The binder covered a broad, mostly helical surface of the 26S proteasome non-ATPase regulatory subunit 1, where leucines, methionines and tyrosines lay among scattered charges. Every structure and outcome here is a prediction, with no binding measurement behind it.

Target sequence: MQGHEKEALQLMATYLPKDTSPGSAYQEGGGLYALGLIHANHGGDIIDYLLNQLKNASNDIVRHGGSLGLGLAAMGTARQDVYDLLKTNLYQDDAVTGEAAGLALGLVMLGSKNAQAIEDMVGYAQETQHEKILRGLAVGIALVMYGRMEEADALIESLCRDKDPILRRSGMYTVAMAYCGSGNNKAIRRLLHVAVSTVILLTL

Starting minibinder, 72 residues: AFKKIVKSVAKKIVKEAEKNPNIPKNPRDLLRFILDAAAEVAKKLNLTPEQVADFKISVLEAFPETLLKRAA

A model of the two together, with the target as the first chain:
């Protein structure tokens, strides 16, 4: 894994933007995403590059790929500079950019239980009118609580009682992520009964 | 059209995670596994770049849903 930095630079050169057409934007965004994926959780040398590329991106498709790539490269780092840039992109309230930024915030804060990140993400999810942004945030919120087990229970219960069905779904995602690999299926089933009963009542 | 394929990919991922307990313990390995599996299927389907992005996010959403159904 440590020997991939040289190959990453060559791959980066392959994906660098060469054209401003809409098809070029998809290639550019896909390139930034792929670079982040290659360096997932090992991206210390690439994180600064992706930060700079995302800061200078003016196209929502490029920002989408860049946000996801940056989140993957900086996964679990809790780096404040990465978090702040992704939050800035989220708050532009552009559906395409925000979907990726919301998810990427969860990636950066993966398993951190960071209270400020949860407050920011849930608060914005309750303000935005874009379903795509809500979908990204729903997954992102769950990722912040990855592996936290019972520490996530209060958040899970709060999300599952939300009036917005996408935030209720985020509560269910959070059960899955918080208890993933725990072997505590009894706790999972208990929380699922509460969440599913609430969802059934509100959707029927 | 992709809804059934998304669910099939998510089921495969959950089954593999159950076989290898180290994957759930390392969230980066889990996320890489999910995204690689989605990318492999997207390549077979010759999806446009926009469709690939939507497909990957859909698989990420389907994974926790599938996990919960199996725990129930």
């Amino acid at each position: 894994m440590q020997g991939h930095e040289k190959e990453a630079l060559q791959l980066m050169a392959t994906y660098l933007p060469k054209d401003t057409s809409p098809g070029s934007a998809y290639q550019e965004g896909g390139g930034l995403y792929a670079l982040g994926l290659i360096h997932a959780n090992h991206g210390g040398d690439i994180i600064d590059y992706l930060l700079n590329q995302l800061k200078n991106a003016s196209n929502d498709i490029v920002r989408h790929g860049g946000s996801l790539g940056l989140g993957l490269a900086a996964m679990g780092t809790a780096r404040q500079d990465v978090y702040d840039l992704l939050k800035t992109n989220l708050y532009q309230d552009d559906a395409v950019t925000g979907e990726a930024a919301g998810l990427a915030l969860g990636l950066v804060m993966l398993g951190s239980k960071n209270a400020q990140a949860i407050e920011d993400m849930v608060g914005y999810a309750q303000e935005t009118q874009h379903e795509k942004i809500l979908r990204g945030l729903a997954v992102g919120i769950a990722l912040v609580m990855y592996g936290r087990m019972e520490e996530a229970d209060a958040l899970i219960e709060s999300l599952c009682r939300d009036k917005d069905p996408i935030l209720r779904r985020s509560g269910m995602y959070t059960v899955a992520m918080a208890y993933c690999g725990s072997g505590n299926n009894k706790a999972i089933r208990r929380l699922l009964h509460v969440a599913v009963s609430t969802v059934i009542l509100l959707t029927l | 059209a992709f809804k059934k394929i998304v669910k099939s990919v998510a089921k495969k991922i959950v089954k593999e995670a159950e076989k290898n307990p180290n994957i759930p313990k390392n969230p980066r390995d889990l996320l890489r596994f999910i995204l690689d599996a989605a990318a492999e299927v997207a390549k077979k389907l010759n999806l446009t770049p926009e469709q690939v992005a939507d497909f990957k996010i859909s698989v990420l959403e389907a994974f926790p849903e599938t996990l919960l159904k199996r725990a129930a």

Binder helices 3 and 4 supplied most of the starting interface. On helix 3, Pro27, Leu30, Leu31 and Leu35 covered a strip running from target Tyr146 and Leu110 to Met75, Leu72 and Leu37. Helix 4 passed target Tyr33, Glu99 and Arg135 and ended near Met172 and Leu192. Each trial edited the best design so far, called the incumbent, and was judged against it.

## Trial 1: positions 24, 54 and 71

Changing proline 24 to leucine, aspartate 54 to glutamate and alanine 71 to glutamine put the design far ahead in the prediction. In binder helix 2, Leu24 kept proline's backbone hydrogen bond to target Tyr146 and its packing against Cys180 and Gly181. Binder Glu54 remained near the like-charged target Glu99, while Gln71 only grazed target Ile188 and Arg189, losing a backbone hydrogen bond.

Elsewhere, binder Lys25 reached target Gly181 and binder Ile57 met target Leu68, although binder Glu65 lost its hydrogen bond to target Tyr173. Added packing may have outweighed the losses, but no single edit could be credited. All three were carried forward.

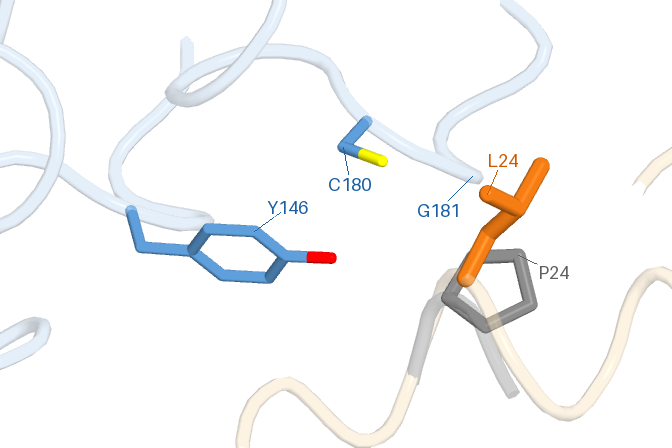
Proline 24 to leucine beside target Tyr146, Cys180 and Gly181, with the old side chain gray, the new one orange and target residues blue. Here and below, any dashes link polar atoms that lie close in one sampled model; only those that persist from model to model count as bonds in the text.

## Trial 2: positions 28, 50 and 54

Together, arginine 28 to tyrosine, glutamate 50 to methionine and glutamate 54 to leucine underperformed in silico. Binder Tyr28 still lay against target Asn41 and Met75. On helix 4, Met50 traded a hydrogen bond to target Tyr26 for wider packing, and Leu54 met target Pro17 and His64. However, the pose shifted and binder Leu35 left target Leu72, so the new hydrophobic contacts may have come at the expense of the existing fit.

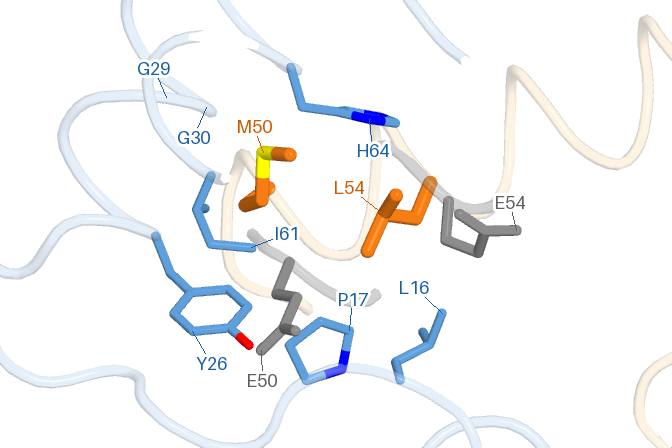
Glutamate 50 to methionine and glutamate 54 to leucine near target Pro17, Tyr26 and His64, with the old binder laid onto the new pose.

## Trial 3: position 56

The edit of lysine 56 to isoleucine was inferior by the score. Both side chains rested on target Tyr33 from helix 4, and binder Arg32 gained a hydrogen bond to the backbone of target Leu37. Binder Pro49 and Val52 also added packing, so the contacts did not explain the setback.

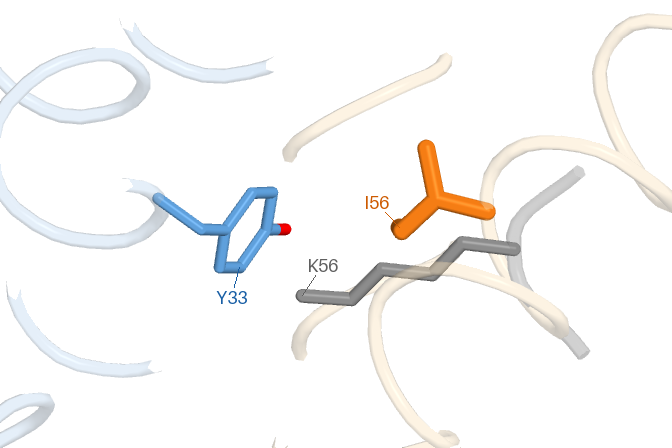
Lysine 56 to isoleucine beside target Tyr33.

## Trial 4: position 35

With leucine 35 changed to alanine, the design was expected to be a weaker binder. Leucine had spanned target Leu37 and Leu72 from helix 3, whereas alanine reached only Leu37. A lone methyl group was probably too short to cover this hydrophobic patch.

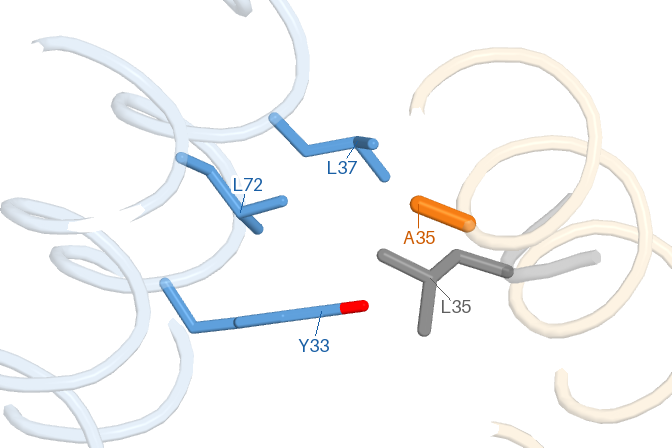
Leucine 35 to alanine near target Tyr33, Leu37 and Leu72.

## Trial 5: position 61

Glutamate 61 to serine came out behind in the prediction. From helix 4, glutamate had formed a salt bridge with target Arg135 and leaned on Val139. The short, neutral serine merely brushed target Val139 and Tyr173, suggesting that charge, reach or both mattered here.

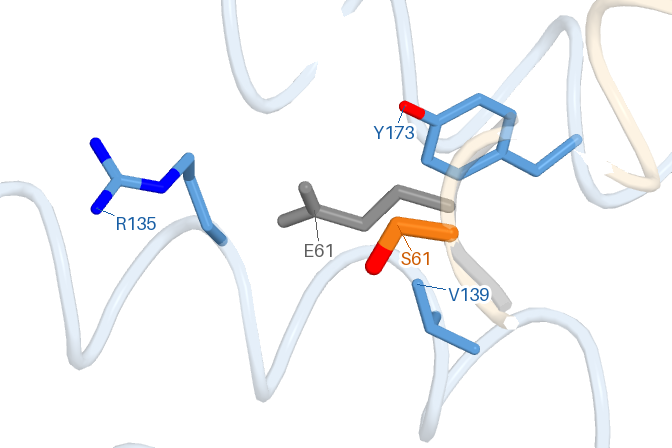
Glutamate 61 to serine near target Arg135, Val139 and Tyr173.

## Trial 6: position 56

The edit of lysine 56 to threonine outperformed the incumbent in silico by a wide margin. The incumbent's lysine had only packed against target Tyr33, while threonine also hydrogen-bonded to it. Binder Arg28 and Arg32 gained hydrogen bonds to the backbones of target Gly76 and Leu37, respectively, and Arg32 reached target His4.

Isoleucine, likewise branched near the backbone, had also brought the Arg32 bond, so threonine's hydroxyl or smaller size was the likelier advantage. This variant became the incumbent.

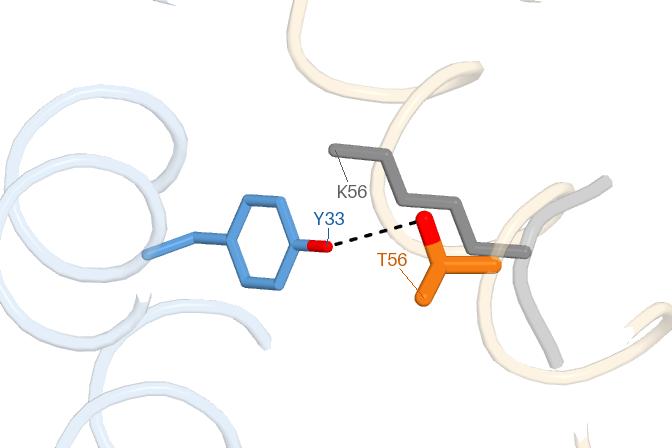
Lysine 56 to threonine beside target Tyr33.

## Trial 7: positions 24, 48 and 53

A variant combining leucine 24 to isoleucine, threonine 48 to valine and alanine 53 to methionine was inferior by the score. On helix 4, Met53 extended beyond target Tyr33 to His64, while Val48, in a binder loop, skimmed target Pro17 and Asp19. Binder Ile24 and Lys25 both lost target Gly181. That loss may have hurt, though the edits' effects could not be separated.

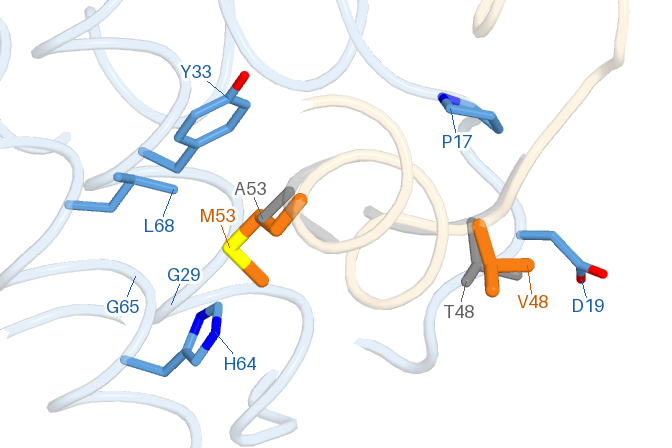
Alanine 53 to methionine and threonine 48 to valine near target Pro17, Asp19, Tyr33 and His64.

## Trial 8: position 32

Arginine 32 to lysine underperformed in silico. On helix 3, arginine had lain against target His4 and hydrogen-bonded to the Leu37 backbone. Lysine lost the bond and scarcely reached His4, and binder Glu40 and Lys43 left target Leu11. Since the charge was unchanged, arginine's longer reach and flat guanidinium group probably made the difference.

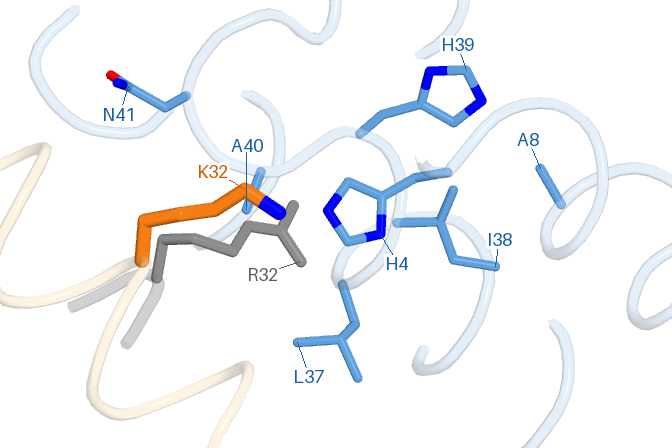
Arginine 32 to lysine near target His4, Leu37 and Asn41.

## Trial 9: position 24

Changing leucine 24 to threonine left the design behind in the prediction. The backbone hydrogen bond to target Tyr146 survived, as did packing on Cys180, but binder residues 24 and 25 lost target Gly181. The isoleucine variant had shown the same pattern, hinting that branching next to the backbone suited this target loop poorly.

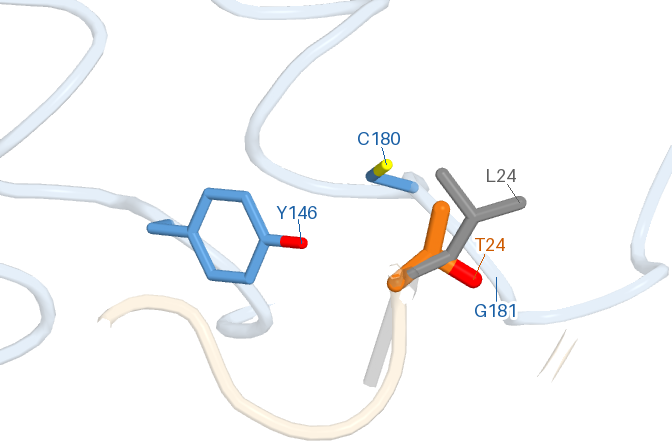
Leucine 24 to threonine beside target Tyr146, Cys180 and Gly181.

## Trial 10: position 33

Phenylalanine 33 to valine came out about level in the prediction. Neither side chain at this helix 3 position engaged the target consistently, which probably explained the tolerance despite some packing changes elsewhere. The incumbent kept its phenylalanine.

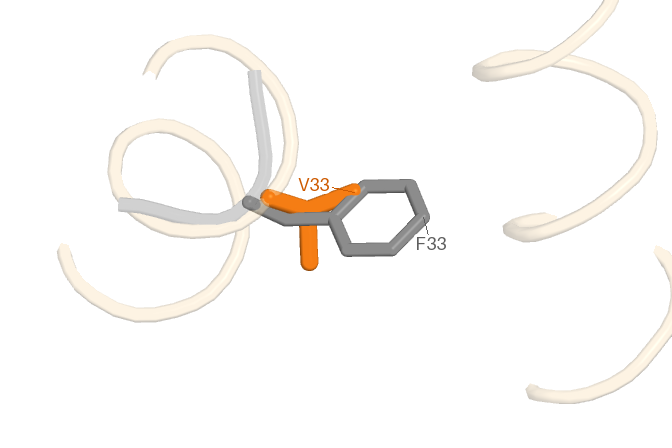
Phenylalanine 33 to valine, with no target residue near enough to draw.

## Trial 11: position 54

A weaker binder was expected after changing glutamate 54 to methionine. The edit removed a negative charge near target Glu99 and added packing on Pro17, and binder Glu50 gained hydrogen bonds. Yet binder Glu61 now approached that same Glu99, and helix 3 lost packing on target His4 and Leu11. The repulsion may simply have moved to another residue.

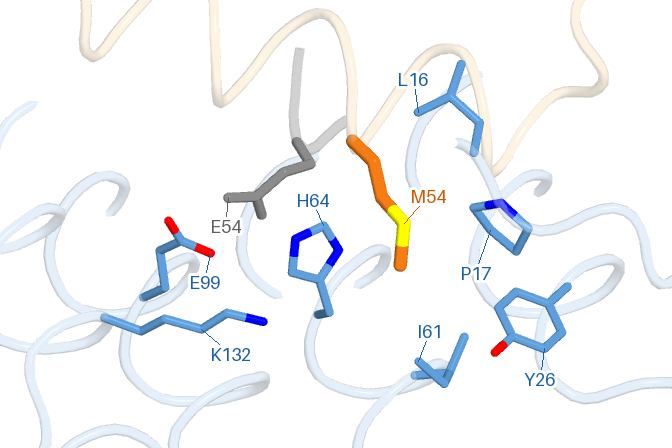
Glutamate 54 to methionine near target Pro17, His64 and Glu99.

## Trial 12: position 72

Alanine 72 to glycine was far inferior by the score. Either way, the binder's last residue made only glancing contact with target Arg189 and Leu192. Farther off, binder Arg32 and Glu40 lost packing while Leu31 and Glu65 gained some. Flexible glycine might have loosened the end of helix 4, but the contacts did not account for so large a drop.

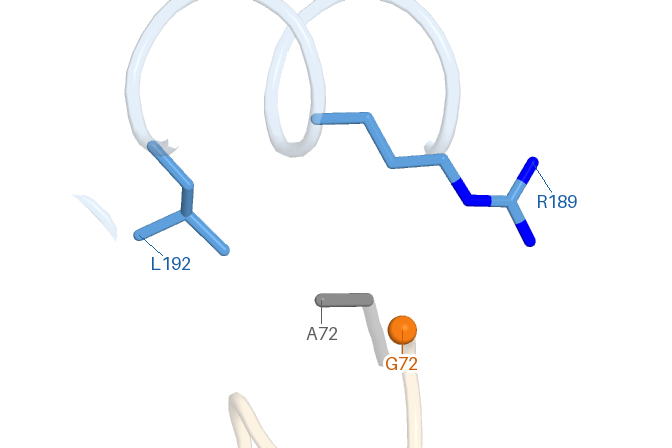
Alanine 72 to glycine beside target Arg189 and Leu192.

## Trial 13: position 42

With alanine 42 changed to tryptophan, the design underperformed heavily in silico. Alanine, on helix 3, had just reached target Tyr15. Tryptophan pressed against target Tyr33 and Leu37, while binder Arg32 and Glu40 lost their packing on target His4 and Leu11. The bulky ring may have crowded a surface that the binder already covered.

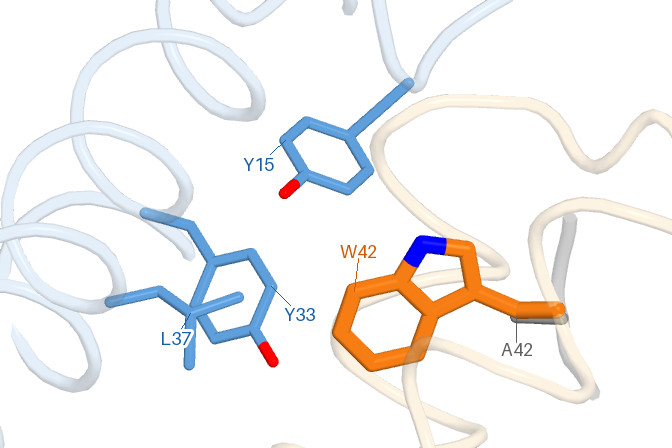
Alanine 42 to tryptophan near target Tyr15, Tyr33 and Leu37.

## Trial 14: position 27

Proline 27 to threonine came out far behind in the prediction. Early in helix 3, proline had nestled against target Leu110 and Tyr146. The variant could not be placed reliably on the target, leaving its contacts unknown. Proline's rigid, nonpolar ring plausibly both shaped the start of the helix and suited the tyrosine's aromatic surface.

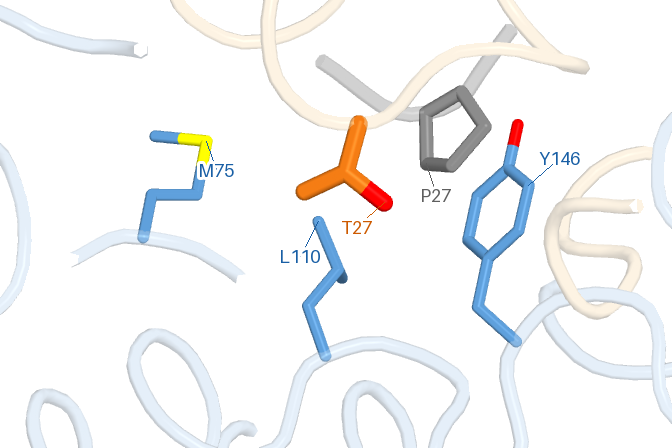
Proline 27 to threonine near target Met75, Leu110 and Tyr146, with the variant laid onto the earlier design's pose.

## Trial 15: position 52

The edit of valine 52 to isoleucine was expected to give a weaker binder. From helix 4, valine had touched both target Tyr15 and Tyr33. Isoleucine kept only Tyr33, and helix 3 lost packing on target His4 and Leu11. Even one extra carbon may have been too much for this spot.

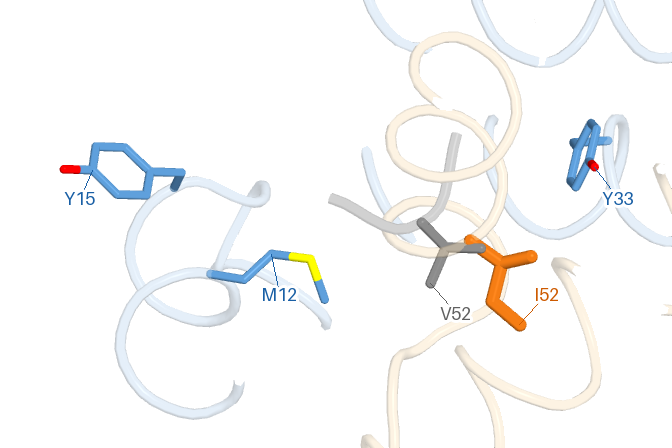
Valine 52 to isoleucine near target Met12, Tyr15 and Tyr33.

## Trial 16: positions 28, 29 and 35

Made together, arginine 28 to lysine, aspartate 29 to glutamate and leucine 35 to serine were inferior by the score. On helix 3, Lys28 preserved the packing but lost the hydrogen bond to the backbone of target Gly76, and position 29 still had no lasting contact. Small, polar Ser35 hardly reached target Leu37 and Leu72, and binder Arg32 moved its hydrogen bond from target Leu37 to Ala40. The earlier alanine result made the loss of Leu35 a plausible contributor, though its share was unknown.

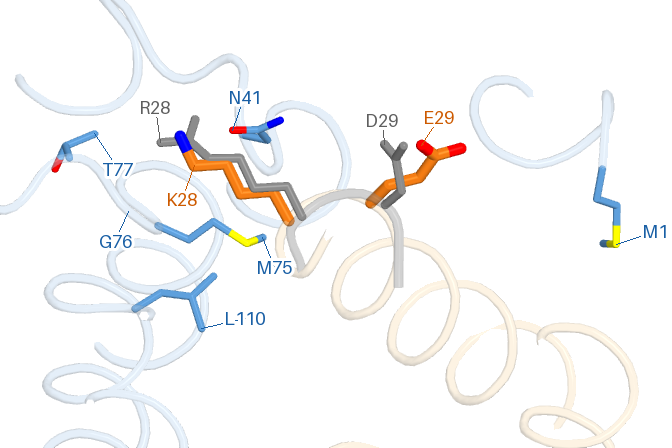
Arginine 28 to lysine and aspartate 29 to glutamate near target Asn41, Met75 and Gly76.

## What the target wants from a binder

The best design was the incumbent from trial 6, carrying proline 24 to leucine, aspartate 54 to glutamate, lysine 56 to threonine and alanine 71 to glutamine. It was expected to be a far stronger binder than the start, and its interface was modelled with confidence.

Final sequence: AFKKIVKSVAKKIVKEAEKNPNILKNPRDLLRFILDAAAEVAKKLNLTPEQVAEFTISVLEAFPETLLKRQA

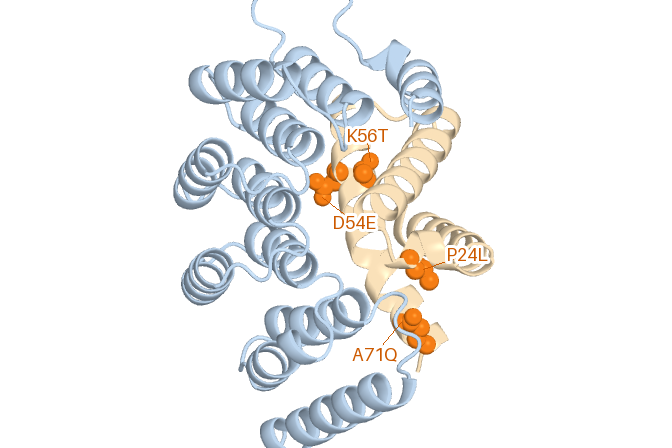
The whole final complex, with the target pale blue, the binder pale orange and side chains that differ from the start as orange spheres.

The predictions favored closely fitted nonpolar side chains: binder Pro27 against target Leu110 and Tyr146, binder Leu35 across target Leu37 and Leu72, and binder Val52 against target Tyr15 and Tyr33. They also preferred leucine to threonine at binder position 24, beside target Cys180 and Gly181. Binder Leu31, Ile57, Pro64 and Leu68 added hydrophobic coverage but were never varied.

Among polar side chains, the predictions favored those with a specific partner: threonine at 56 for target Tyr33, glutamate at 61 for target Arg135, and arginine at 32 for the backbone of target Leu37. Arginine at 28 may have served similarly at target Gly76, though it was never edited alone.

The predictions disfavored shortening binder Leu35 or Glu61, adding bulk at 42 or 52, threonine in place of Pro27, and glycine at the C-terminus. Hydrophobic replacements for binder Glu54 brought no benefit either, despite the like charge nearby. Several variants that gained packing locally lost it elsewhere, often at target His4 and Leu11, so a new contact was best judged by what happened to the whole interface.